# Reading a nanobody interface with SdhE, replacement by replacement

A phenylalanine sat in the target's N-terminal loop, beside a helical surface of hydrophobic side chains, an arginine and an aspartate. That was our site, on the FAD assembly factor SdhE from Neisseriaceae.

The target sequence: MVTFDESAKRRIRFLTRRGLLELDILLGRFMETEFQHLSDEELVIFVEILDLPDQEFLALVNQKEQADRDDFKLILEKIRNA

The starting nanobody: EVQLLESGGGEVQPGGSLRLSCAASGFTISTSTMSWYRQAPGKQREWVSVIASHDVIGYAESVKGRFTISRDNAKNTLYLQMSSLRAEDTAVYYCAKARGGKFSLREEAYPYWGQGTLVTVKP

Backbone model:
């Protein structure tokens, strides 16, 4: 089992500032409403998603493309519905 | 060519400390995701800690608060500072480099491994 401390969570928050308007709006809402409730296991998946290029990330969150991994789908749903 | 060379292992009393080093060559450690893994005798290799290229750090629950991962970009070297060592920490410790700069805890994301360094915590 993985653990993230508060310093790691602050770093993750910094990574959500993408500079692409639609993503920044979606992630801003997600960070305000859902981020504090993510388990450490869910945070792993979120960090993996944050590694995606912005256009791929946007396509997945808008369901223009489908994620291969079920764990990605669950986190993307949380971002979409925030 | 990517090379990883671990050092700093040895014998230590319970409660003791060791600092492991992983000298990297053939790539720049600061733009990579790096992990420590360990394998105890007769057990499967397990993930210990990760430091991502963007500096997100994670620890296995079993080592939280006792181990610290870090890197020195000028020396291109990854470290694992281990303290409060216990018998169950006895293992060969490996450093590993992930493909690209991608964050992952999955062993298959790590194609590059060092030879390992043995840590033995005596009873």
């Amino acid at each position: 089992m993985v653990t993230f401390d508060e310093s790691a969570k602050r770093r993750i928050r910094f990574l959500t500032r993408r500079g692409l308007l639609e993503l920044d709006i979606l992630l801003g809402r997600f960070m305000e409403t859902e981020f504090q409730h993510l388990s450490d296991e869910e945070l792993v998946i979120f960090v993996e998603i944050l590694d995606l290029p912005d256009q791929e990330f946007l396509a997945l969150v808008n369901q223009k493309e489908q994620a291969d991994r079920d764990d990605f789908k669950l986190i993307l749903e949380k971002i979409r519905n925030a | 060519e990517v090379q990883l060379l671990e050092s700093g292992g040895g014998e230590v009393q319970p409660g003791g400390s060791l600092r492991l080093s992983c000298a990297a060559s053939g790539f720049t450690i600061s733009t990579s995701t790096m992990s420590w893994y360990r394998q105890a005798p007769g057990k499967q290799r397990e993930w210990v800690s990760v430091i991502a290229s963007h500096d997100v750090i994670g620890y296995a629950e079993s080592v939280k608060g006792r181990f610290t991962i870090s890197r020195d970009n000028a020396k291109n070297t990854l470290y694992l500072q281990m303290s409060s060592l216990r018998a169950e920490d006895t293992a060969v410790y490996y450093c590993a480099k992930a493909r690209g700069g991608k964050f992952s805890l999955r062993e298959e994301a790590y194609p590059y491994w060092g030879q390992g360094t043995l840590v033995t915590v005596k009873p």

All structures and outcomes were computed by comparing modelled interfaces, and none was measured. Numbering runs sequentially along each chain, without an antibody scheme.

In the starting model, the binder's CDR2 and nearby framework lay along target M1 to F4 and reached target R11, I12 and L15, while CDR3 met target F4, V44, V47 and D51. Each variant was made from the best design so far, which we will call the incumbent.

## F103R

F103R versus the incumbent, in predicted binding: a large advantage to the incumbent. In CDR3, F103 had rested against target F4, V44 and V47 and made a backbone hydrogen bond to target D51. With arginine, the binder could not be placed reliably, presumably because a charge suited that hydrophobic patch poorly.

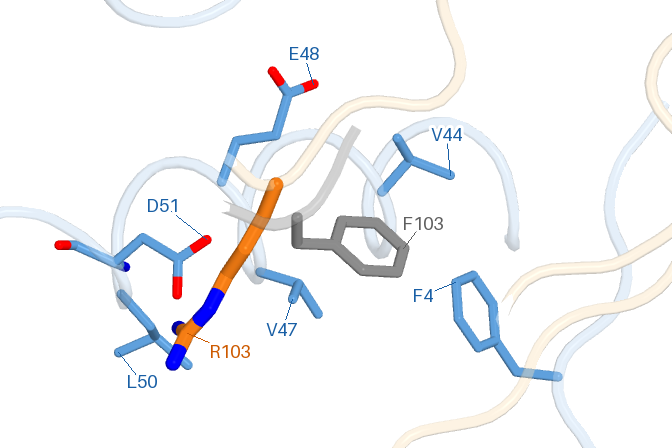
F103R is laid onto the earlier design's pose, with the old side chain gray, the new one orange, and target residues including F4, V44, V47 and D51 blue. Only one of the repeated predictions is pictured each time, with dashes for its possible hydrogen bonds; the description keeps to bonds found in a majority of the models.

## G58A

The G58A variant was compared with the incumbent, and its predicted binding was better. Glycine in CDR2 had only grazed target V2, T3 and F4, whereas alanine settled against F4, probably filling a small gap with its methyl group.

The neighbours shifted too. Binder D55 took over contact with target R11 from binder H54 and V56, and V56 also left target I12. Binder I57 gained a backbone hydrogen bond with target D5. A58 was carried forward.

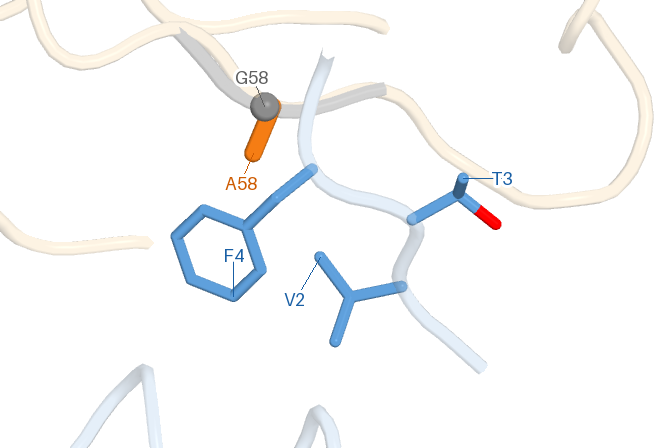
G58A is shown with target V2, T3 and F4.

## D55Y

D55Y was predicted to destabilize the complex. The CDR2 aspartate had both touched target R11 and made a backbone hydrogen bond to it. Tyrosine kept only the packing, and the bond between binder I57 and target D5 also disappeared. Those losses, or the removal of a negative charge beside arginine, may explain why the incumbent stayed.

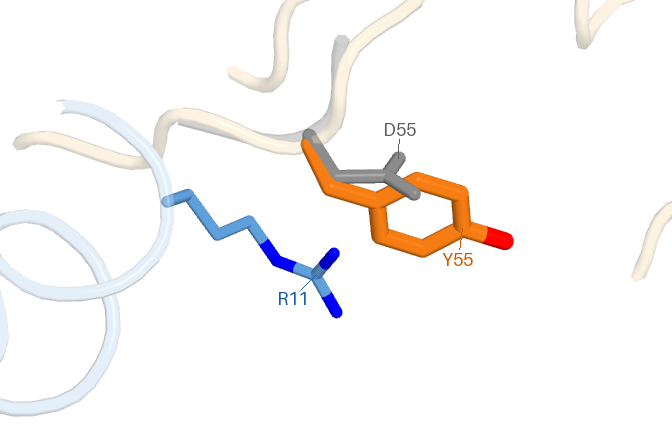
D55Y is shown beside target R11.

## H54N, D55G and I57A

H54N, D55G and I57A together versus the incumbent: the predicted advantage went to the variant. At CDR2 position 54, asparagine kept histidine's contact with target L15 but traded a hydrogen bond to target D51 for a backbone one to target R11. G55 and A57 gave up their predecessors' bonds to target R11 and D5, while binder V56 gained contact with target I12 and V47.

Perhaps smaller residues let the loop settle differently, but this comparison could not divide the credit. All three were carried forward.

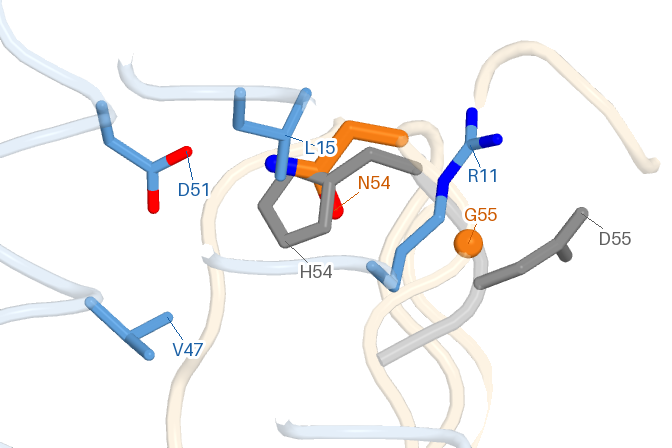
H54N and D55G are shown with target R11, L15, V47 and D51.

## A57I

The A57I variant, which restored isoleucine, was judged better in modelled binding. Both residues merely brushed target F4 and A8, so the contacts did not explain it. A branched side chain may have favoured an extended backbone here. This became the incumbent, and it suggested that the previous gain had come from H54N, D55G or both.

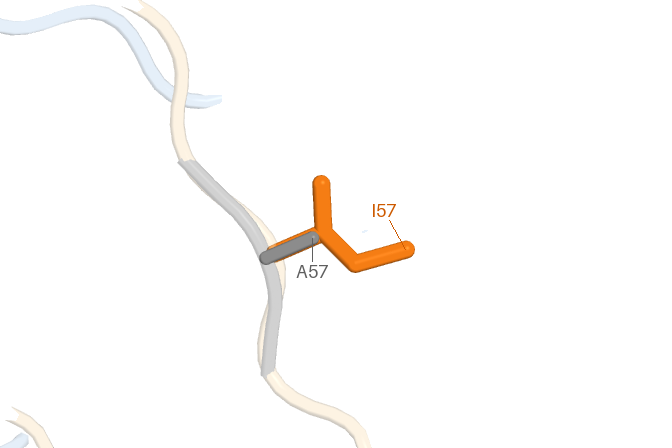
A57I is shown with no target residue close enough to be drawn.

## K102R

The computed outcome of K102R was a strongly destabilized complex. Lysine and arginine at this CDR3 position both lay against target D51, and binder N54 even gained a hydrogen bond to that aspartate. The contacts gave no clear reason for the drop, but keeping the positive charge was evidently not enough.

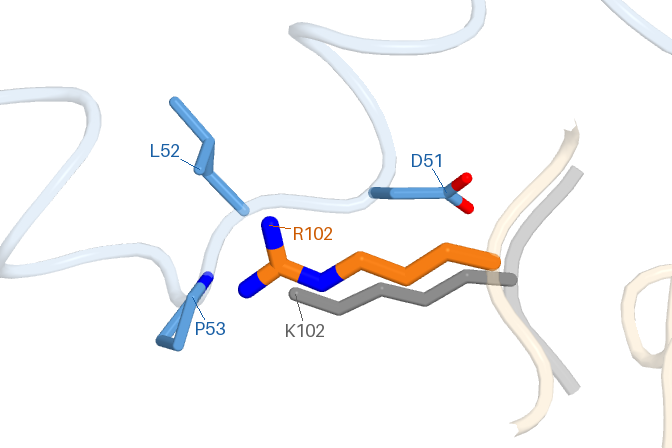
K102R is shown with target D51, L52 and P53.

## N54M

N54M versus the incumbent: in predicted binding, the incumbent had the advantage. Methionine preserved the backbone bond to target R11 and the contact with target L15, and also reached target D51. Binder K102 lost its contact with D51, while binder F103 gained one with target E48. The longer, nonpolar side chain may have intruded on the aspartate's surroundings.

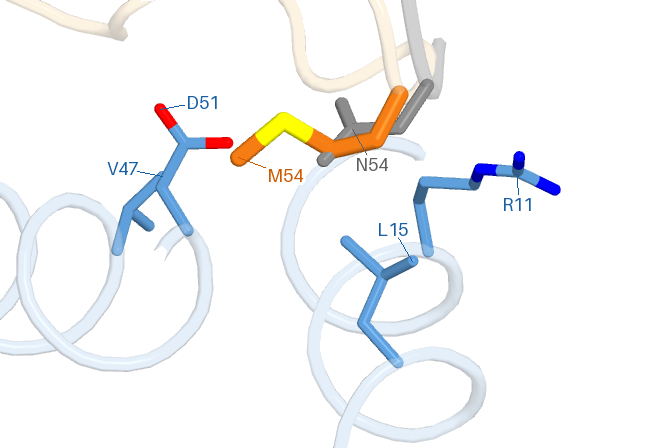
N54M is shown among target R11, L15, V47 and D51.

## Y59W

When Y59W was set against the incumbent, its predicted binding was far worse. This CDR2 position paired with target T3, backbone to backbone. Tryptophan kept that bond and added packing against target T3 and D5, so no lost contact accounted for the result. The larger ring may have been awkward beside that polar stretch.

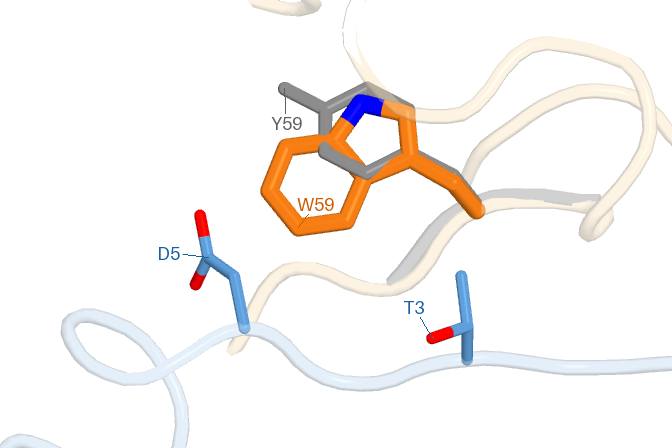
Y59W is shown with target T3 and D5.

## N54F

N54F was predicted to destabilize the complex severely. Phenylalanine touched target L15, V47 and D51, but the backbone bond to target R11 was gone. Binder V56 lost target V47, binder K102 lost target D51, and binder R106 came near the like charge of target R69. As with methionine, hydrophobic bulk seemed to gain contacts at its neighbours' expense.

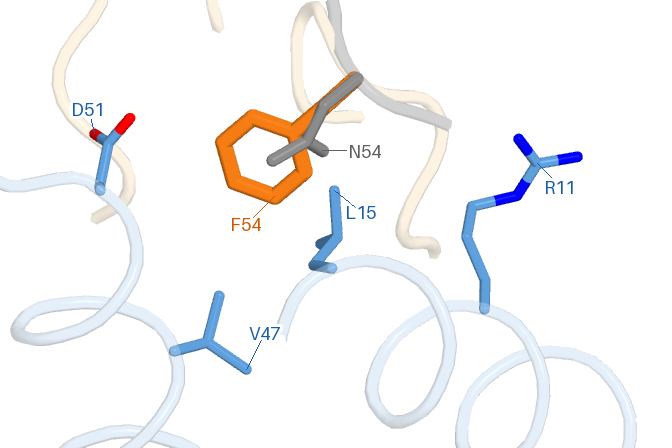
N54F is shown among target R11, L15, V47 and D51.

## N54H, V56I and K102R

N54H, V56I and K102R versus the incumbent: the incumbent won by a wide predicted margin. Histidine exchanged the bond to target R11 for one to target D51. Isoleucine added target F4, R11 and L15 to valine's contacts, and arginine bonded to the backbone of target D51. Binder G55 gained a backbone bond to target R11, and binder R106 approached target R69.

Notice that a busier interface was not a better one. K102R had been costly alone and may have been again, but the effect of V56I could not be separated.

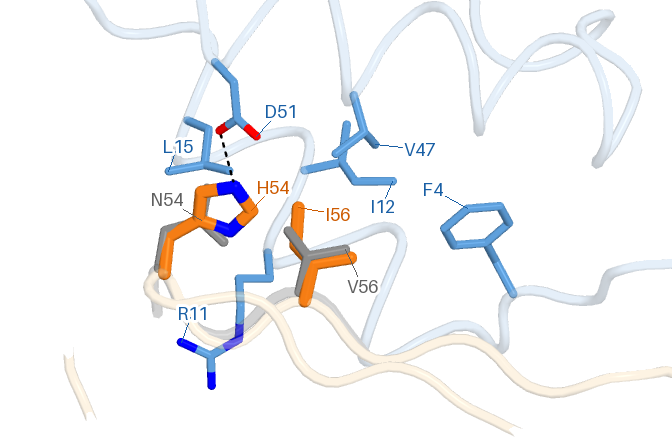
V56I and N54H are shown with target F4, R11, I12, L15, V47 and D51.

## K102Y

The K102Y variant was judged worse than the incumbent in computed binding. Tyrosine still leaned on target D51, as lysine had. It lacked lysine's complementary charge, but given the arginine result, a poor fit for broad, flat groups was also plausible.

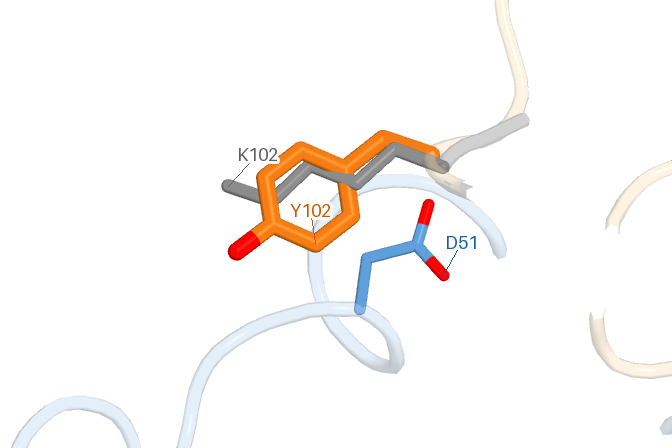
K102Y is shown beside target D51.

## Y59G

Y59G left the predicted stability of the complex about unchanged, and was not carried forward. Glycine retained the backbone pairing with target T3 and added another backbone hydrogen bond there, while binder E61 also came against T3. Removing the ring was tolerated where enlarging it was not, which suggested that this position worked mainly through its backbone.

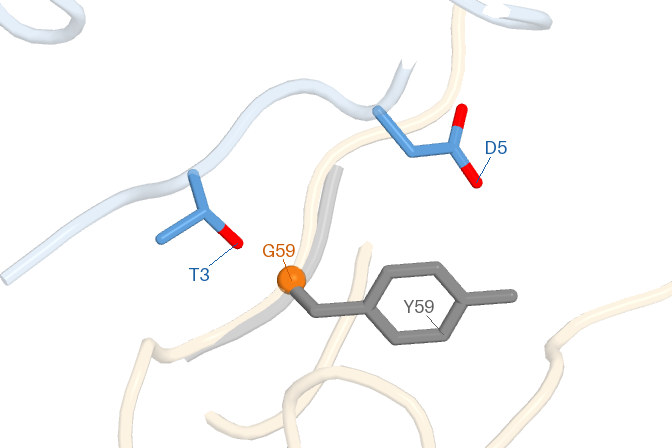
Y59G is shown with target T3 and D5.

## A58G

A58G versus the incumbent: predicted binding heavily favoured the incumbent. Without the methyl group, position 58 lost target F4 and only skimmed target V2 and T3. Binder E61 shifted its packing from target M1 to T3, and binder Y59 gained a bond to T3, apparently without compensating. We had now seen alanine preferred in two different versions of CDR2.

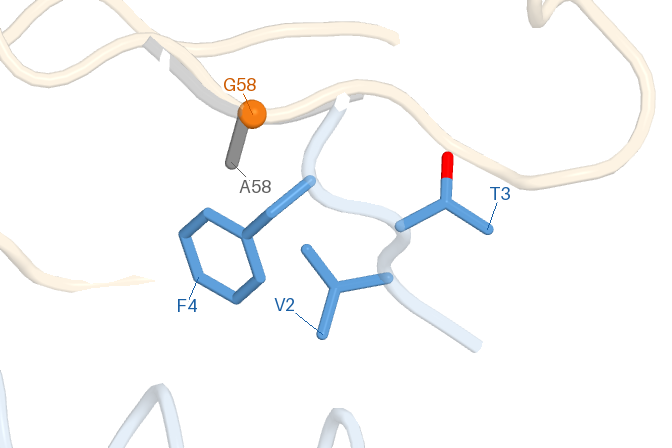
A58G is shown with target V2, T3 and F4.

## F103W

The F103W variant was weighed against the incumbent, and its expected binding was much worse. Phenylalanine's fit against target F4, V44 and V47 gave way to a complex too uncertain to interpret. Tryptophan is also aromatic and hydrophobic, so its size or shape was the likely problem.

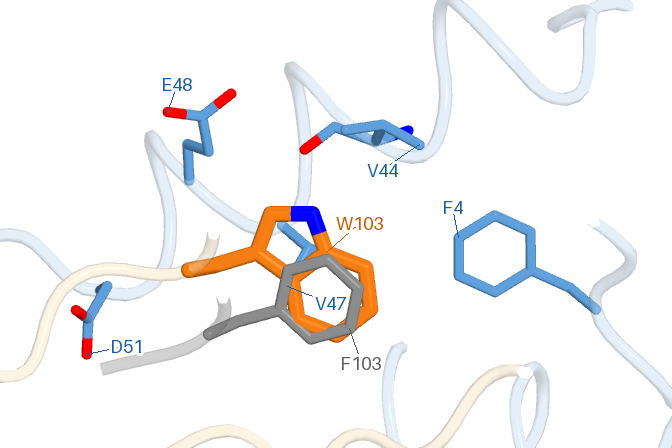
F103W is shown with target F4, V44, V47, E48 and D51.

## F103Y

The modelled outcome of F103Y was a greatly destabilized complex. Tyrosine added just a hydroxyl to the ring that had met target F4, V44 and V47, yet no dependable binding arrangement emerged. That hydroxyl may have found neither room nor a hydrogen-bond partner in the patch.

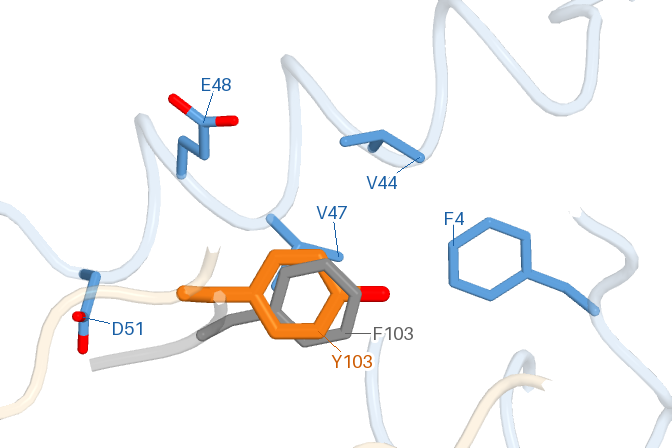
F103Y is shown with target F4, V44, V47, E48 and D51.

## K102N

K102N versus the incumbent, in predicted binding: roughly a tie, so lysine stayed. Asparagine maintained the contact with target D51 without a charge. A positive charge therefore seemed dispensable, and the bulky ends of arginine and tyrosine became the likelier explanation for their results.

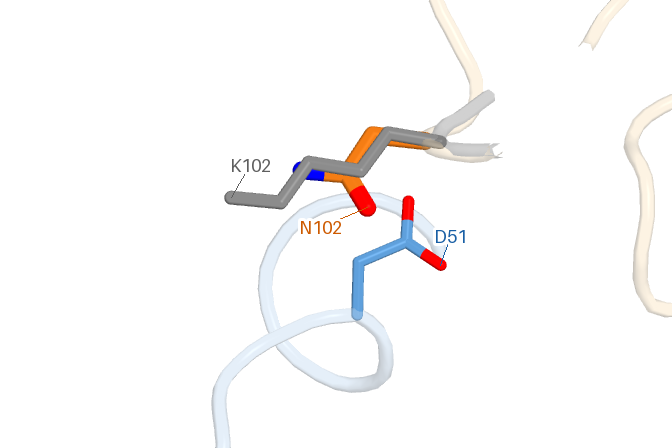
K102N is shown beside target D51.

## G55A, A58E and F103L

The variant combining G55A, A58E and F103L was judged far worse in predicted binding, and could not be positioned with confidence. Binder G55 had scarcely met target R11, but binder A58 and F103 had both pressed against target F4. A charge beside that ring, or the loss of its aromatic partner, could have hurt, though no single replacement could be blamed.

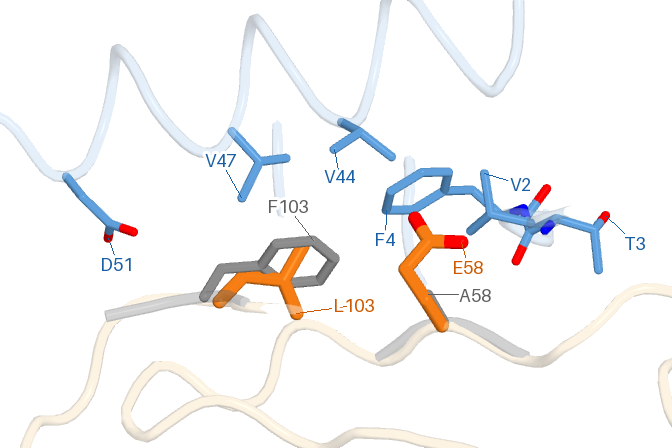
F103L and A58E are laid onto the earlier design's pose, with target V2, T3, F4, V44, V47 and D51.

## G55R

G55R was predicted to leave the complex about as stable as before, and glycine was kept. Arginine made fuller contact with target R11 but brought two positive charges together, as did binder R106 near target R69. Packing and repulsion may have roughly cancelled.

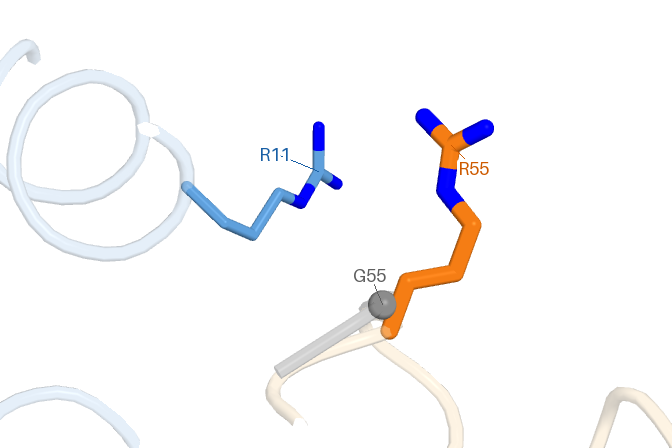
G55R is shown beside target R11.

## T33V, A58G and K102Y

T33V, A58G and K102Y versus the incumbent: a large computed advantage to the incumbent. The variant gave no trustworthy model of the complex. Binder T33, in CDR1, had made no consistent target contact, whereas binder A58 and K102 had met target F4 and D51, respectively. A58G and K102Y had each lost alone and probably contributed here, leaving the role of T33V unknown.

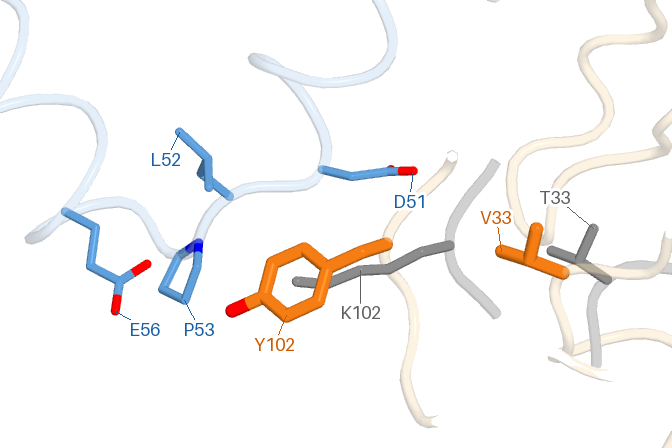
K102Y and T33V are shown with target D51, L52, P53 and E56.

## The resulting design and what SdhE asked of it

The best design overall was the incumbent established by A57I. It differed from the start by H54N, D55G and G58A, and had far better predicted binding, with a confidently modelled interface.

Its sequence: EVQLLESGGGEVQPGGSLRLSCAASGFTISTSTMSWYRQAPGKQREWVSVIASNGVIAYAESVKGRFTISRDNAKNTLYLQMSSLRAEDTAVYYCAKARGGKFSLREEAYPYWGQGTLVTVKP

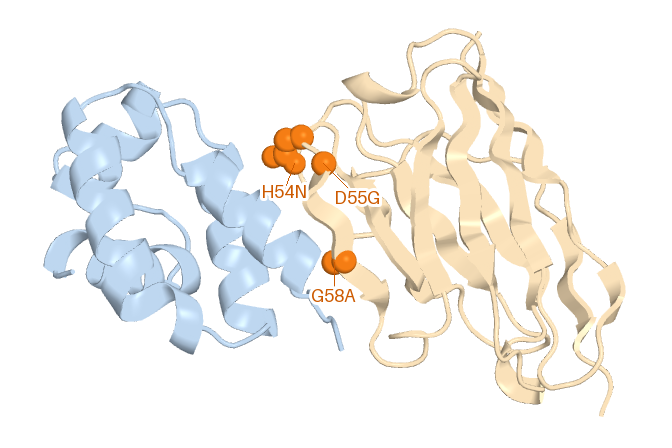
The whole final complex is shown with the target pale blue, the binder pale orange, and the side chains that differ from the start as orange spheres.

So what did this target want? Above all, the predictions favoured closely fitted hydrophobic contact around target F4: alanine at binder position 58, and phenylalanine at 103, reaching target V44 and V47. Binder W47, V56 and L105 extended that nonpolar surface, although none was tested alone.

Along the target's N terminus, binder positions 59 and 61 supplied backbone hydrogen bonds to T3 and M1, and tyrosine or glycine served about equally at 59. Near target R11 and D51, the predictions favoured a compact, polar asparagine at binder position 54, glycine or arginine at 55, and lysine or asparagine at 102. Isoleucine was preferred to alanine at 57 despite little direct contact.

In the binder, they argued against glycine at 58, arginine or larger rings at 103, hydrophobic bulk at 54, tyrosine at 55, tryptophan at 59, and arginine or tyrosine at 102. On this surface, predicted binding appeared to depend more on how well a side chain fitted than on how much of the target it touched.